Researcher: Which surface does this minibinder cover on its target, the UDP-4-amino-4,6-dideoxy-N-acetyl-beta-L-altrosamine N-acetyltransferase from Sediminibacterium sp.?

The target sequence: MITGVSVDLKEMDETDIEQVRQWRNSREVSAHMLSQQIISQEQQVKWFETVRNNATQCYFVIMAKNGNKLGVVNFSKIEHVTGTAEPGLYIGEASERNSLYGMEAYYLLLKYGFEELNLQKVYGTALVSNPTAMKMNKSFGYAVDEIVKDGIMVDGVPGDLVKLHLLRKDFYASPMVKFFQRSQHK

The 67-residue starting binder: EEEEEVPRVELLDDDDDDDFSDNGNGPIFIRRFMRAVDRIDRQEENGRLTPRQARELYRRLFRLSQQ

Computed backbone of the complex, before any changes:
Amino acid sequence: MITGVSVDLKEMDETDIEQVRQWRNSREVSAHMLSQQIISQEQQVKWFETVRNNATQCYFVIMAKNGNKLGVVNFSKIEHVTGTAEPGLYIGEASERNSLYGMEAYYLLLKYGFEELNLQKVYGTALVSNPTAMKMNKSFGYAVDEIVKDGIMVDGVPGDLVKLHLLRKDFYASPMVKFFQRSQHK
Amino acid sequence: EEEEEVPRVELLDDDDDDDFSDNGNGPIFIRRFMRAVDRIDRQEENGRLTPRQARELYRRLFRLSQQ
């Protein structure tokens, strides 16, 4: 378990996968995901077996201090030789999207990736039309690599993608990391 | 602990250029929060805040976020 001030990151296990399935199938979460397919219980179990046996992925459940499950953070495409991966984040409960839970969870995930997995760089993607995601990426120190015009379809409408990267050194120099490291210490 | 005089900074301002998005298109608090973090960082980088002053403002911002 990775311990934060307002949240903890718990390694995902079998007790979590039905809640995760329900989040992934919800309209509000699925609208922000690249995949729009409804996931069956059987598909979720098979997916989790691949996660358990795949060293290129790791999944955490975001835990409130009262034990409530809030969402998921993960790395995918972990490449130990190059020290690279792709982080992911979603908050499953709509009422929690206006809080710092997602921001602290993402900070904890990236810190874990750079410090415990010895990552040197992570890759991200975002919709150009999502100003909150764009500001979040900037505040964590991401740099833009490419804009892919019409790189994705969202509900049948083409949208532009931005591809980004985050270097270990830029993460630790970023405004958001300074905030988390300095606001939570006495 | 000796406390430094901390300049007044609008930590969670009501900036109208962001407010219209609160009609369901995104969390207004989170964008205002990120703007405040960026402002504190810039003021420290340009010498308008000492590191201790910036830390105190970050701590105040964190407390506001818990309400």

Modeller: Two binder helices cover a hydrophobic target patch around Leu100, Met103, Met136, Met176 and Phe179, bordered by positively charged Lys135, Lys178 and Arg182. All structures and binding effects here are computed, and none is measured.

Researcher: Could the replacements Arg31Glu and Met34Ile, in helix 1, cost the binder some of its grip?

Modeller: No, the predicted grip tightens, and both carry forward into the best design so far. Binder Glu31 keeps the hydrogen bond to target Thr132 and adds a salt bridge to Lys135, whose charge suits an acid. Binder Ile34 loses target Met176 but stays against Met103, Lys135 and Met136. Either replacement could account for the gain.

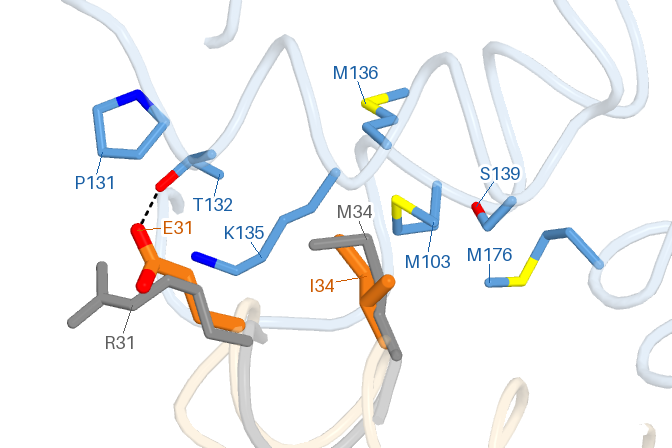
Arg31Glu and Met34Ile near target Met103, Thr132 and Lys135, with old side chains gray, new ones orange and target residues blue. Here and below, any dashes link polar atoms that lie close in one sampled model; some don't hold up in repeat predictions, and the text doesn't count them.

Researcher: Tell me if adding Arg55Gln and Arg59Gln, in helix 2, compromises binding.

Modeller: No, predicted binding is about the same, so neither is kept. Like the arginines, the glutamines rest on target Arg182 and Ser183. Their new hydrogen bonds to the target's His185 backbone bring no evident advantage.

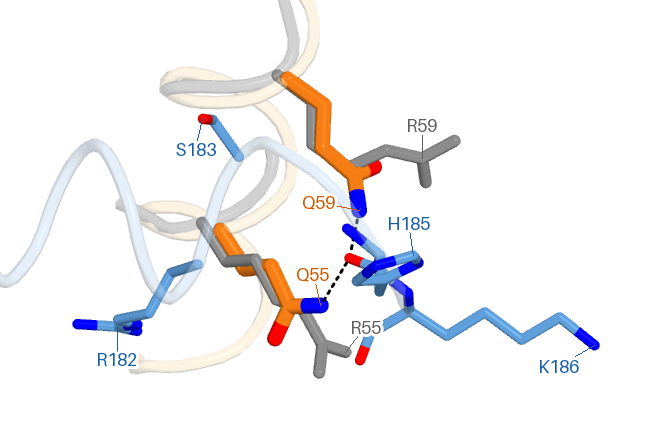
Arg55Gln and Arg59Gln beside target Arg182, Ser183 and His185.

Researcher: Can Pro27Leu with Ile30Ser, in helix 1, be regarded as beneficial for engaging the target?

Modeller: No, the pair is predicted to be detrimental and is dropped. Binder Ile30 lies against target Leu100 and Met103, whereas serine makes a backbone hydrogen bond to Ser99. The binder shifts, and its Leu27 reaches target Leu89 and Gly102, where proline had no lasting partner. Lost hydrophobic cover plausibly outweighs the new contacts.

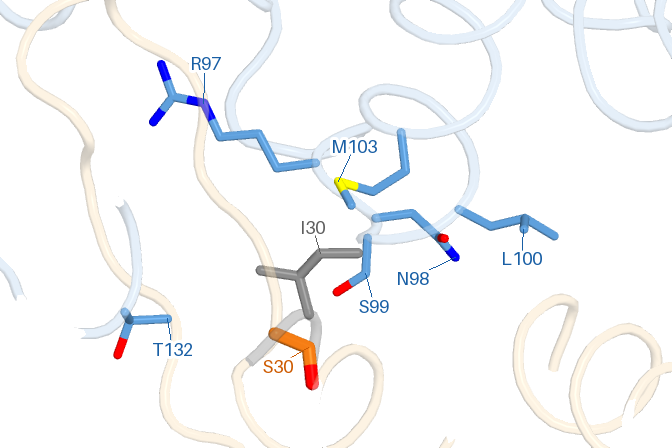
Ile30Ser with target Ser99, Leu100 and Met103.

Researcher: Could Glu44Lys in helix 1, together with Arg55Gln, loosen the binder's hold?

Modeller: Yes, the predicted hold loosens greatly, and both are discarded. The binder cannot be placed reliably, so its new contacts are unknown. Since Arg55Gln is tolerated in the earlier pairing, suspicion falls on Glu44Lys, which puts a positive charge where an acid paired with target Arg182.

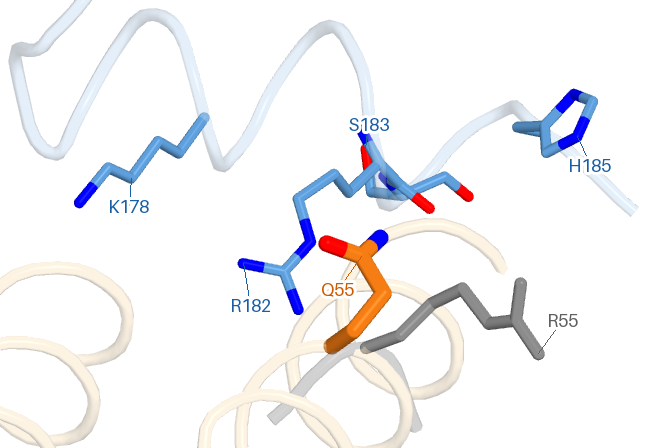
Arg55Gln near target Arg182 and His185, with the variant laid onto the earlier design's pose.

Researcher: Tell me whether Ile28Met and Glu31Asp, in helix 1, compromise binding.

Modeller: No, modelled binding is intact, though neither is adopted. Binder position 28 only grazes target Asn98 either way. The shorter binder Asp31 loses target Thr132 but keeps the Lys135 salt bridge, suggesting that charge matters more than that hydrogen bond.

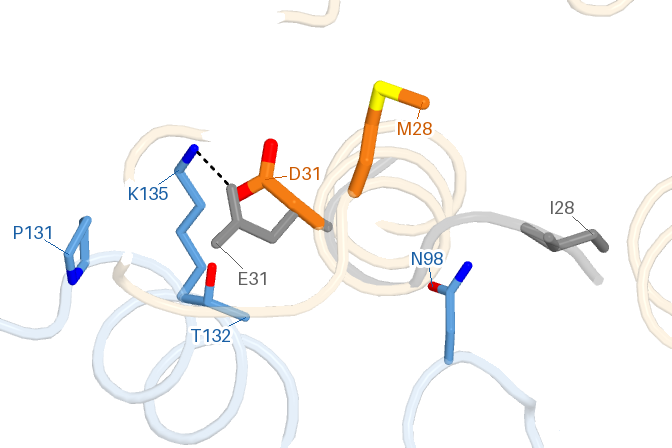
Ile28Met and Glu31Asp with target Asn98, Thr132 and Lys135.

Researcher: Is Pro27Tyr, with Tyr58Leu in helix 2, beneficial for engagement?

Modeller: No, the step is predicted to be inconsequential and is set aside. Binder Tyr27 gains contact with target Arg97 and Thr132, while binder Leu58 keeps target Phe179 and Arg182 but loses Ser183. Gains and losses may cancel.

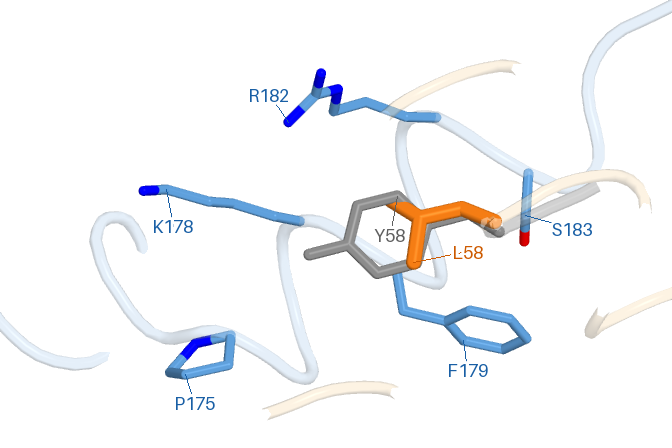
Tyr58Leu beside target Phe179, Arg182 and Ser183.

Researcher: Could Ile30Asn and Phe33Met, in helix 1, cost some grip?

Modeller: Yes, the computed grip loosens, so both are dropped. Polar binder Asn30 merely brushes the surface where isoleucine covered target Leu100 and Met103. Binder Met33 keeps target Phe179 but trades Leu100 and Met176 for Met103. The hydrophobic patch seems less well filled.

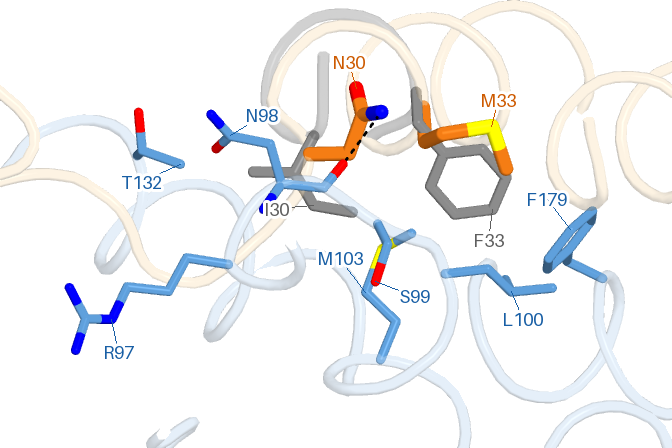
Ile30Asn and Phe33Met among target Leu100, Met103 and Phe179.

Researcher: Tell me if Asp41Met in helix 1 and Pro51Lys in helix 2 compromise binding.

Modeller: No, predicted binding holds level, and the best design so far stands. Binder Met41 still touches target Pro175 and lies along Lys178 in place of a salt bridge. Binder position 51 hydrogen-bonds to target Arg182 through its backbone, which may explain why lysine also serves.

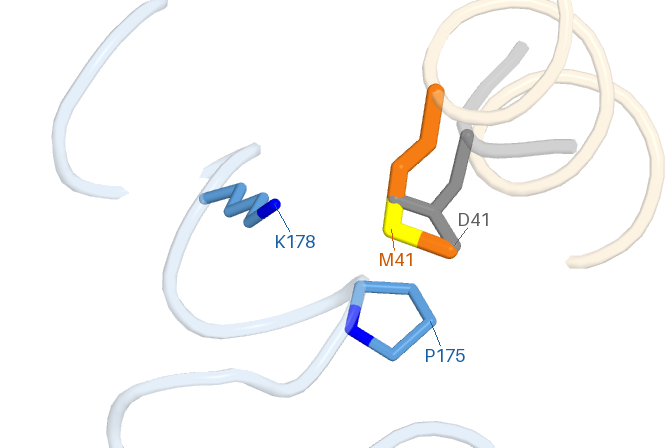
Asp41Met next to target Pro175 and Lys178.

Researcher: Can Glu31Asn and Glu44Gln be counted as beneficial?

Modeller: No, they are predicted to be highly detrimental and are rejected. The amides hydrogen-bond to target Thr132 and Arg182, but the salt bridges to Lys135 and Arg182 disappear. Neutral groups apparently cannot stand in for both acids, although the share of each is unresolved.

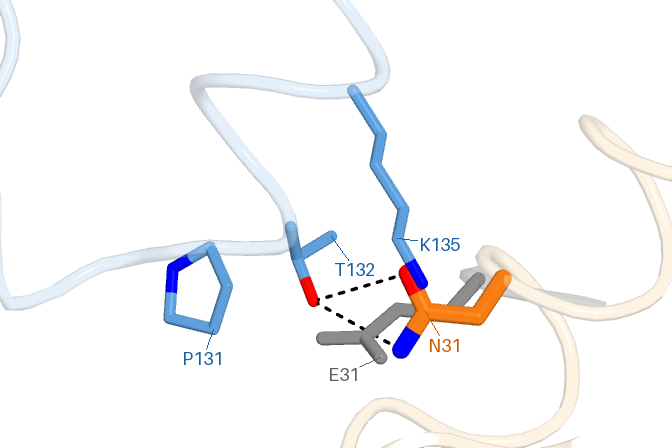
Glu31Asn near target Pro131, Thr132 and Lys135.

Researcher: Could Asp38Glu in helix 1, with Tyr58Phe, weaken the grip?

Modeller: No, the modelled grip tightens, and both join Glu31 and Ile34 in the best design so far. The longer binder Glu38 settles against target Pro175, which aspartate only skims. Binder Phe58, lacking the hydroxyl, keeps target Phe179, Arg182 and Ser183 and adds Lys178. Closer packing at either position may be responsible.

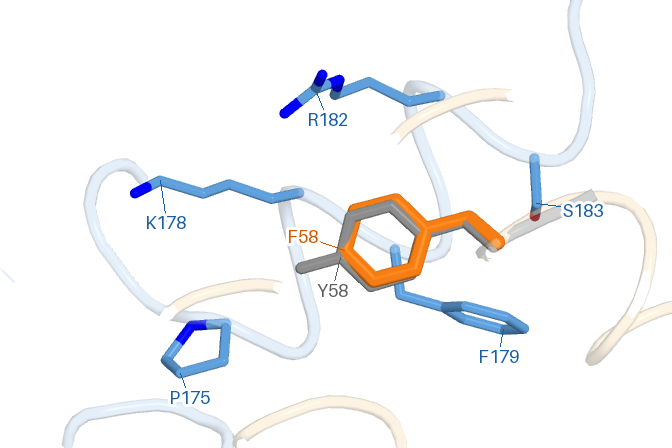
Tyr58Phe with target Lys178, Phe179, Arg182 and Ser183.

Researcher: Tell me if Pro27Ala, with Phe62Tyr in helix 2, compromises that design.

Modeller: No, expected binding is about the same, and neither is retained. Binder position 27 hardly reaches target Thr132 in either form. Binder Tyr62 loses target Leu100, but its ring still meets Val5, Phe179 and Ser183, which appears sufficient.

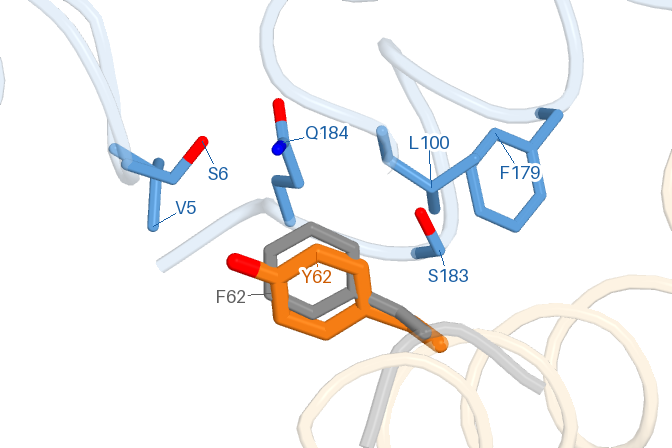
Phe62Tyr among target Val5, Leu100, Phe179 and Ser183.

Researcher: Do Ile34Met and Arg55Tyr benefit engagement?

Modeller: No, predicted engagement falls sharply, and both are dropped. Binder Met34 regains target Met176, and binder Tyr55 lies on target Arg182 as arginine did. However, binder Pro51, Phe58 and Arg59 lose their respective contacts with target Arg182, Ser183 and His185. The bulky ring may unsettle helix 2, though this step does not isolate it.

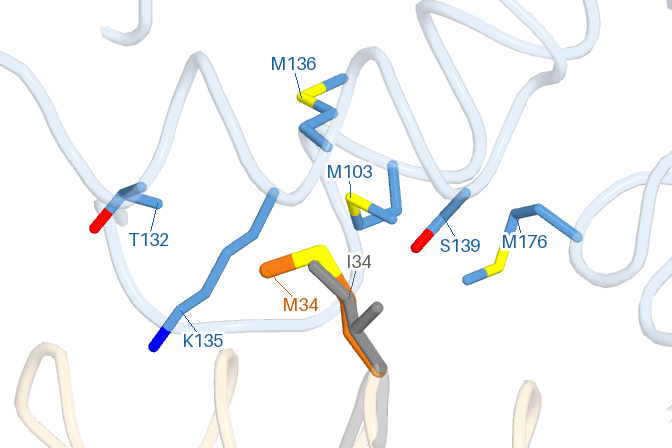
Ile34Met beside target Met103, Lys135, Met136 and Met176.

Researcher: Could Phe58Met and Phe62Leu cost the binder some of its hold?

Modeller: Yes, a great deal by prediction, so both phenylalanines stay. Binder Met58 loses target Lys178 and Ser183, and binder Leu62 loses target Val5 and Leu100. Both still touch target Phe179, but probably cover too little around it. Leucine at binder position 58 is tolerated in an earlier step, so a ring there is not always required.

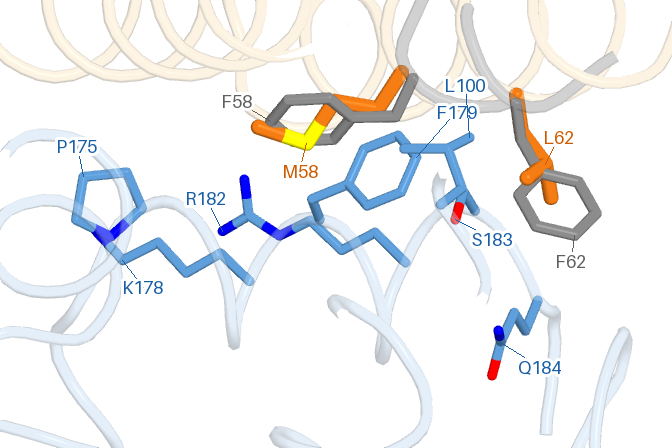
Phe58Met and Phe62Leu with target Leu100, Lys178, Phe179 and Ser183.

Researcher: Tell me whether Phe33Pro and Glu38Ala compromise binding.

Modeller: Yes, predicted binding is severely compromised, and neither is kept. Binder Pro33 retains target Leu100 but loses Met176 and Phe179, while binder Ala38 falls short of target Pro175. Proline also lacks the backbone hydrogen that a helix uses for bonding, so it may distort helix 1.

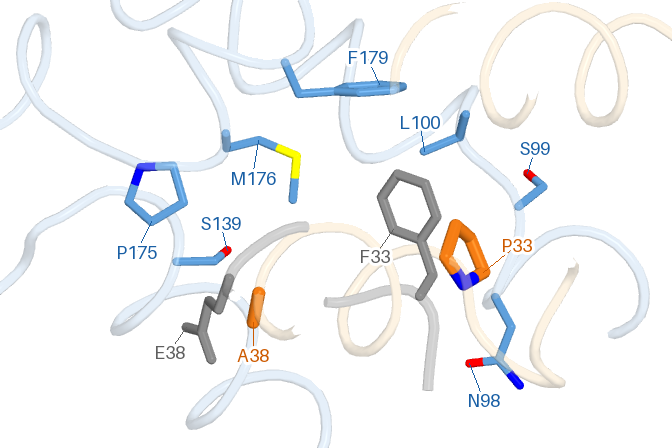
Phe33Pro and Glu38Ala near target Leu100, Pro175, Met176 and Phe179.

Researcher: Can Arg55Tyr with Arg59Asn be regarded as beneficial?

Modeller: No, the computed effect is strongly detrimental, and the pair is discarded. Binder Arg59 lies along target Ser183 and Lys186 and bonds to the His185 backbone, while the shorter asparagine scarcely reaches the target. Binder Tyr55 picks up a bond to that backbone, yet binder Pro51 and Phe58 again lose contacts. That repetition casts further suspicion on the tyrosine.

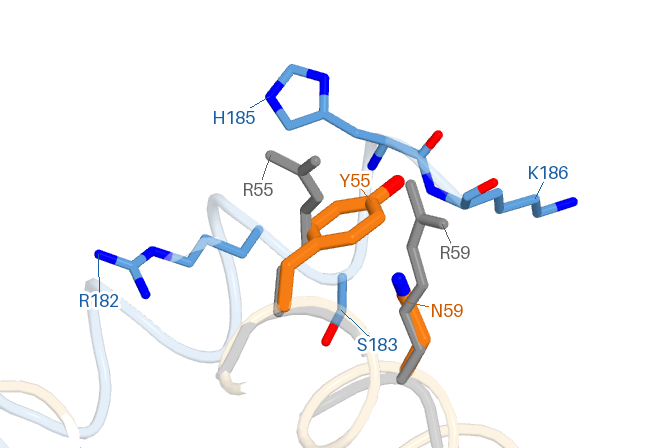
Arg55Tyr and Arg59Asn beside target Arg182, Ser183, His185 and Lys186.

Researcher: Could Phe58His and Leu61Val, in helix 2, loosen the grip?

Modeller: Yes, the predicted grip loosens, and both are dropped. Binder His58 gains a hydrogen bond to target Arg182 but loses Lys178 and Ser183, while binder Val61 still touches target Phe179. A more polar ring and a smaller neighbor probably suit this hydrophobic spot less well.

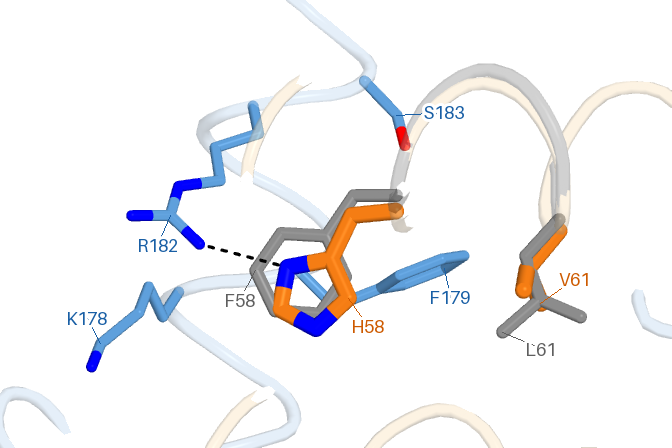
Phe58His and Leu61Val with target Lys178, Phe179, Arg182 and Ser183.

Researcher: Which design comes out best overall?

Modeller: The predictions favor the one carrying Arg31Glu, Met34Ile, Asp38Glu and Tyr58Phe. It ranks above the start, and its interface is modelled with confidence.

Its sequence: EEEEEVPRVELLDDDDDDDFSDNGNGPIFIERFIRAVERIDRQEENGRLTPRQARELFRRLFRLSQQ

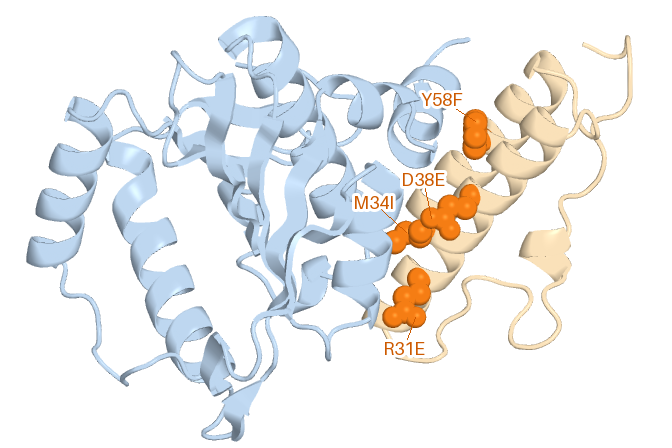
The whole final complex, with the target pale blue, the binder pale orange and side chains that differ from the start as orange spheres.

Researcher: What does this target want from a binder?

Modeller: The predictions favor a hydrophobic center flanked by acids, though paired replacements leave each position's role an inference. On helix 1, binder Ile30, Phe33, Ile34 and Val37 cover the target's methionines, Leu100 and Phe179. On helix 2, binder Phe58, Leu61 and an aromatic residue at 62 surround target Phe179. Acids at binder positions 31 and 44 complement target Lys135 and Arg182, and binder Glu38 has the length to reach target Pro175. Binder positions 28, 41 and 51 appear more forgiving.

The predictions disfavor binders with small polar residues at 30, proline at 33, a neutral or positive residue at 44, tyrosine at 55, or both rings removed from 58 and 62. Extra hydrogen bonds are not predicted to make up for lost hydrophobic cover or the loss of both flanking acids.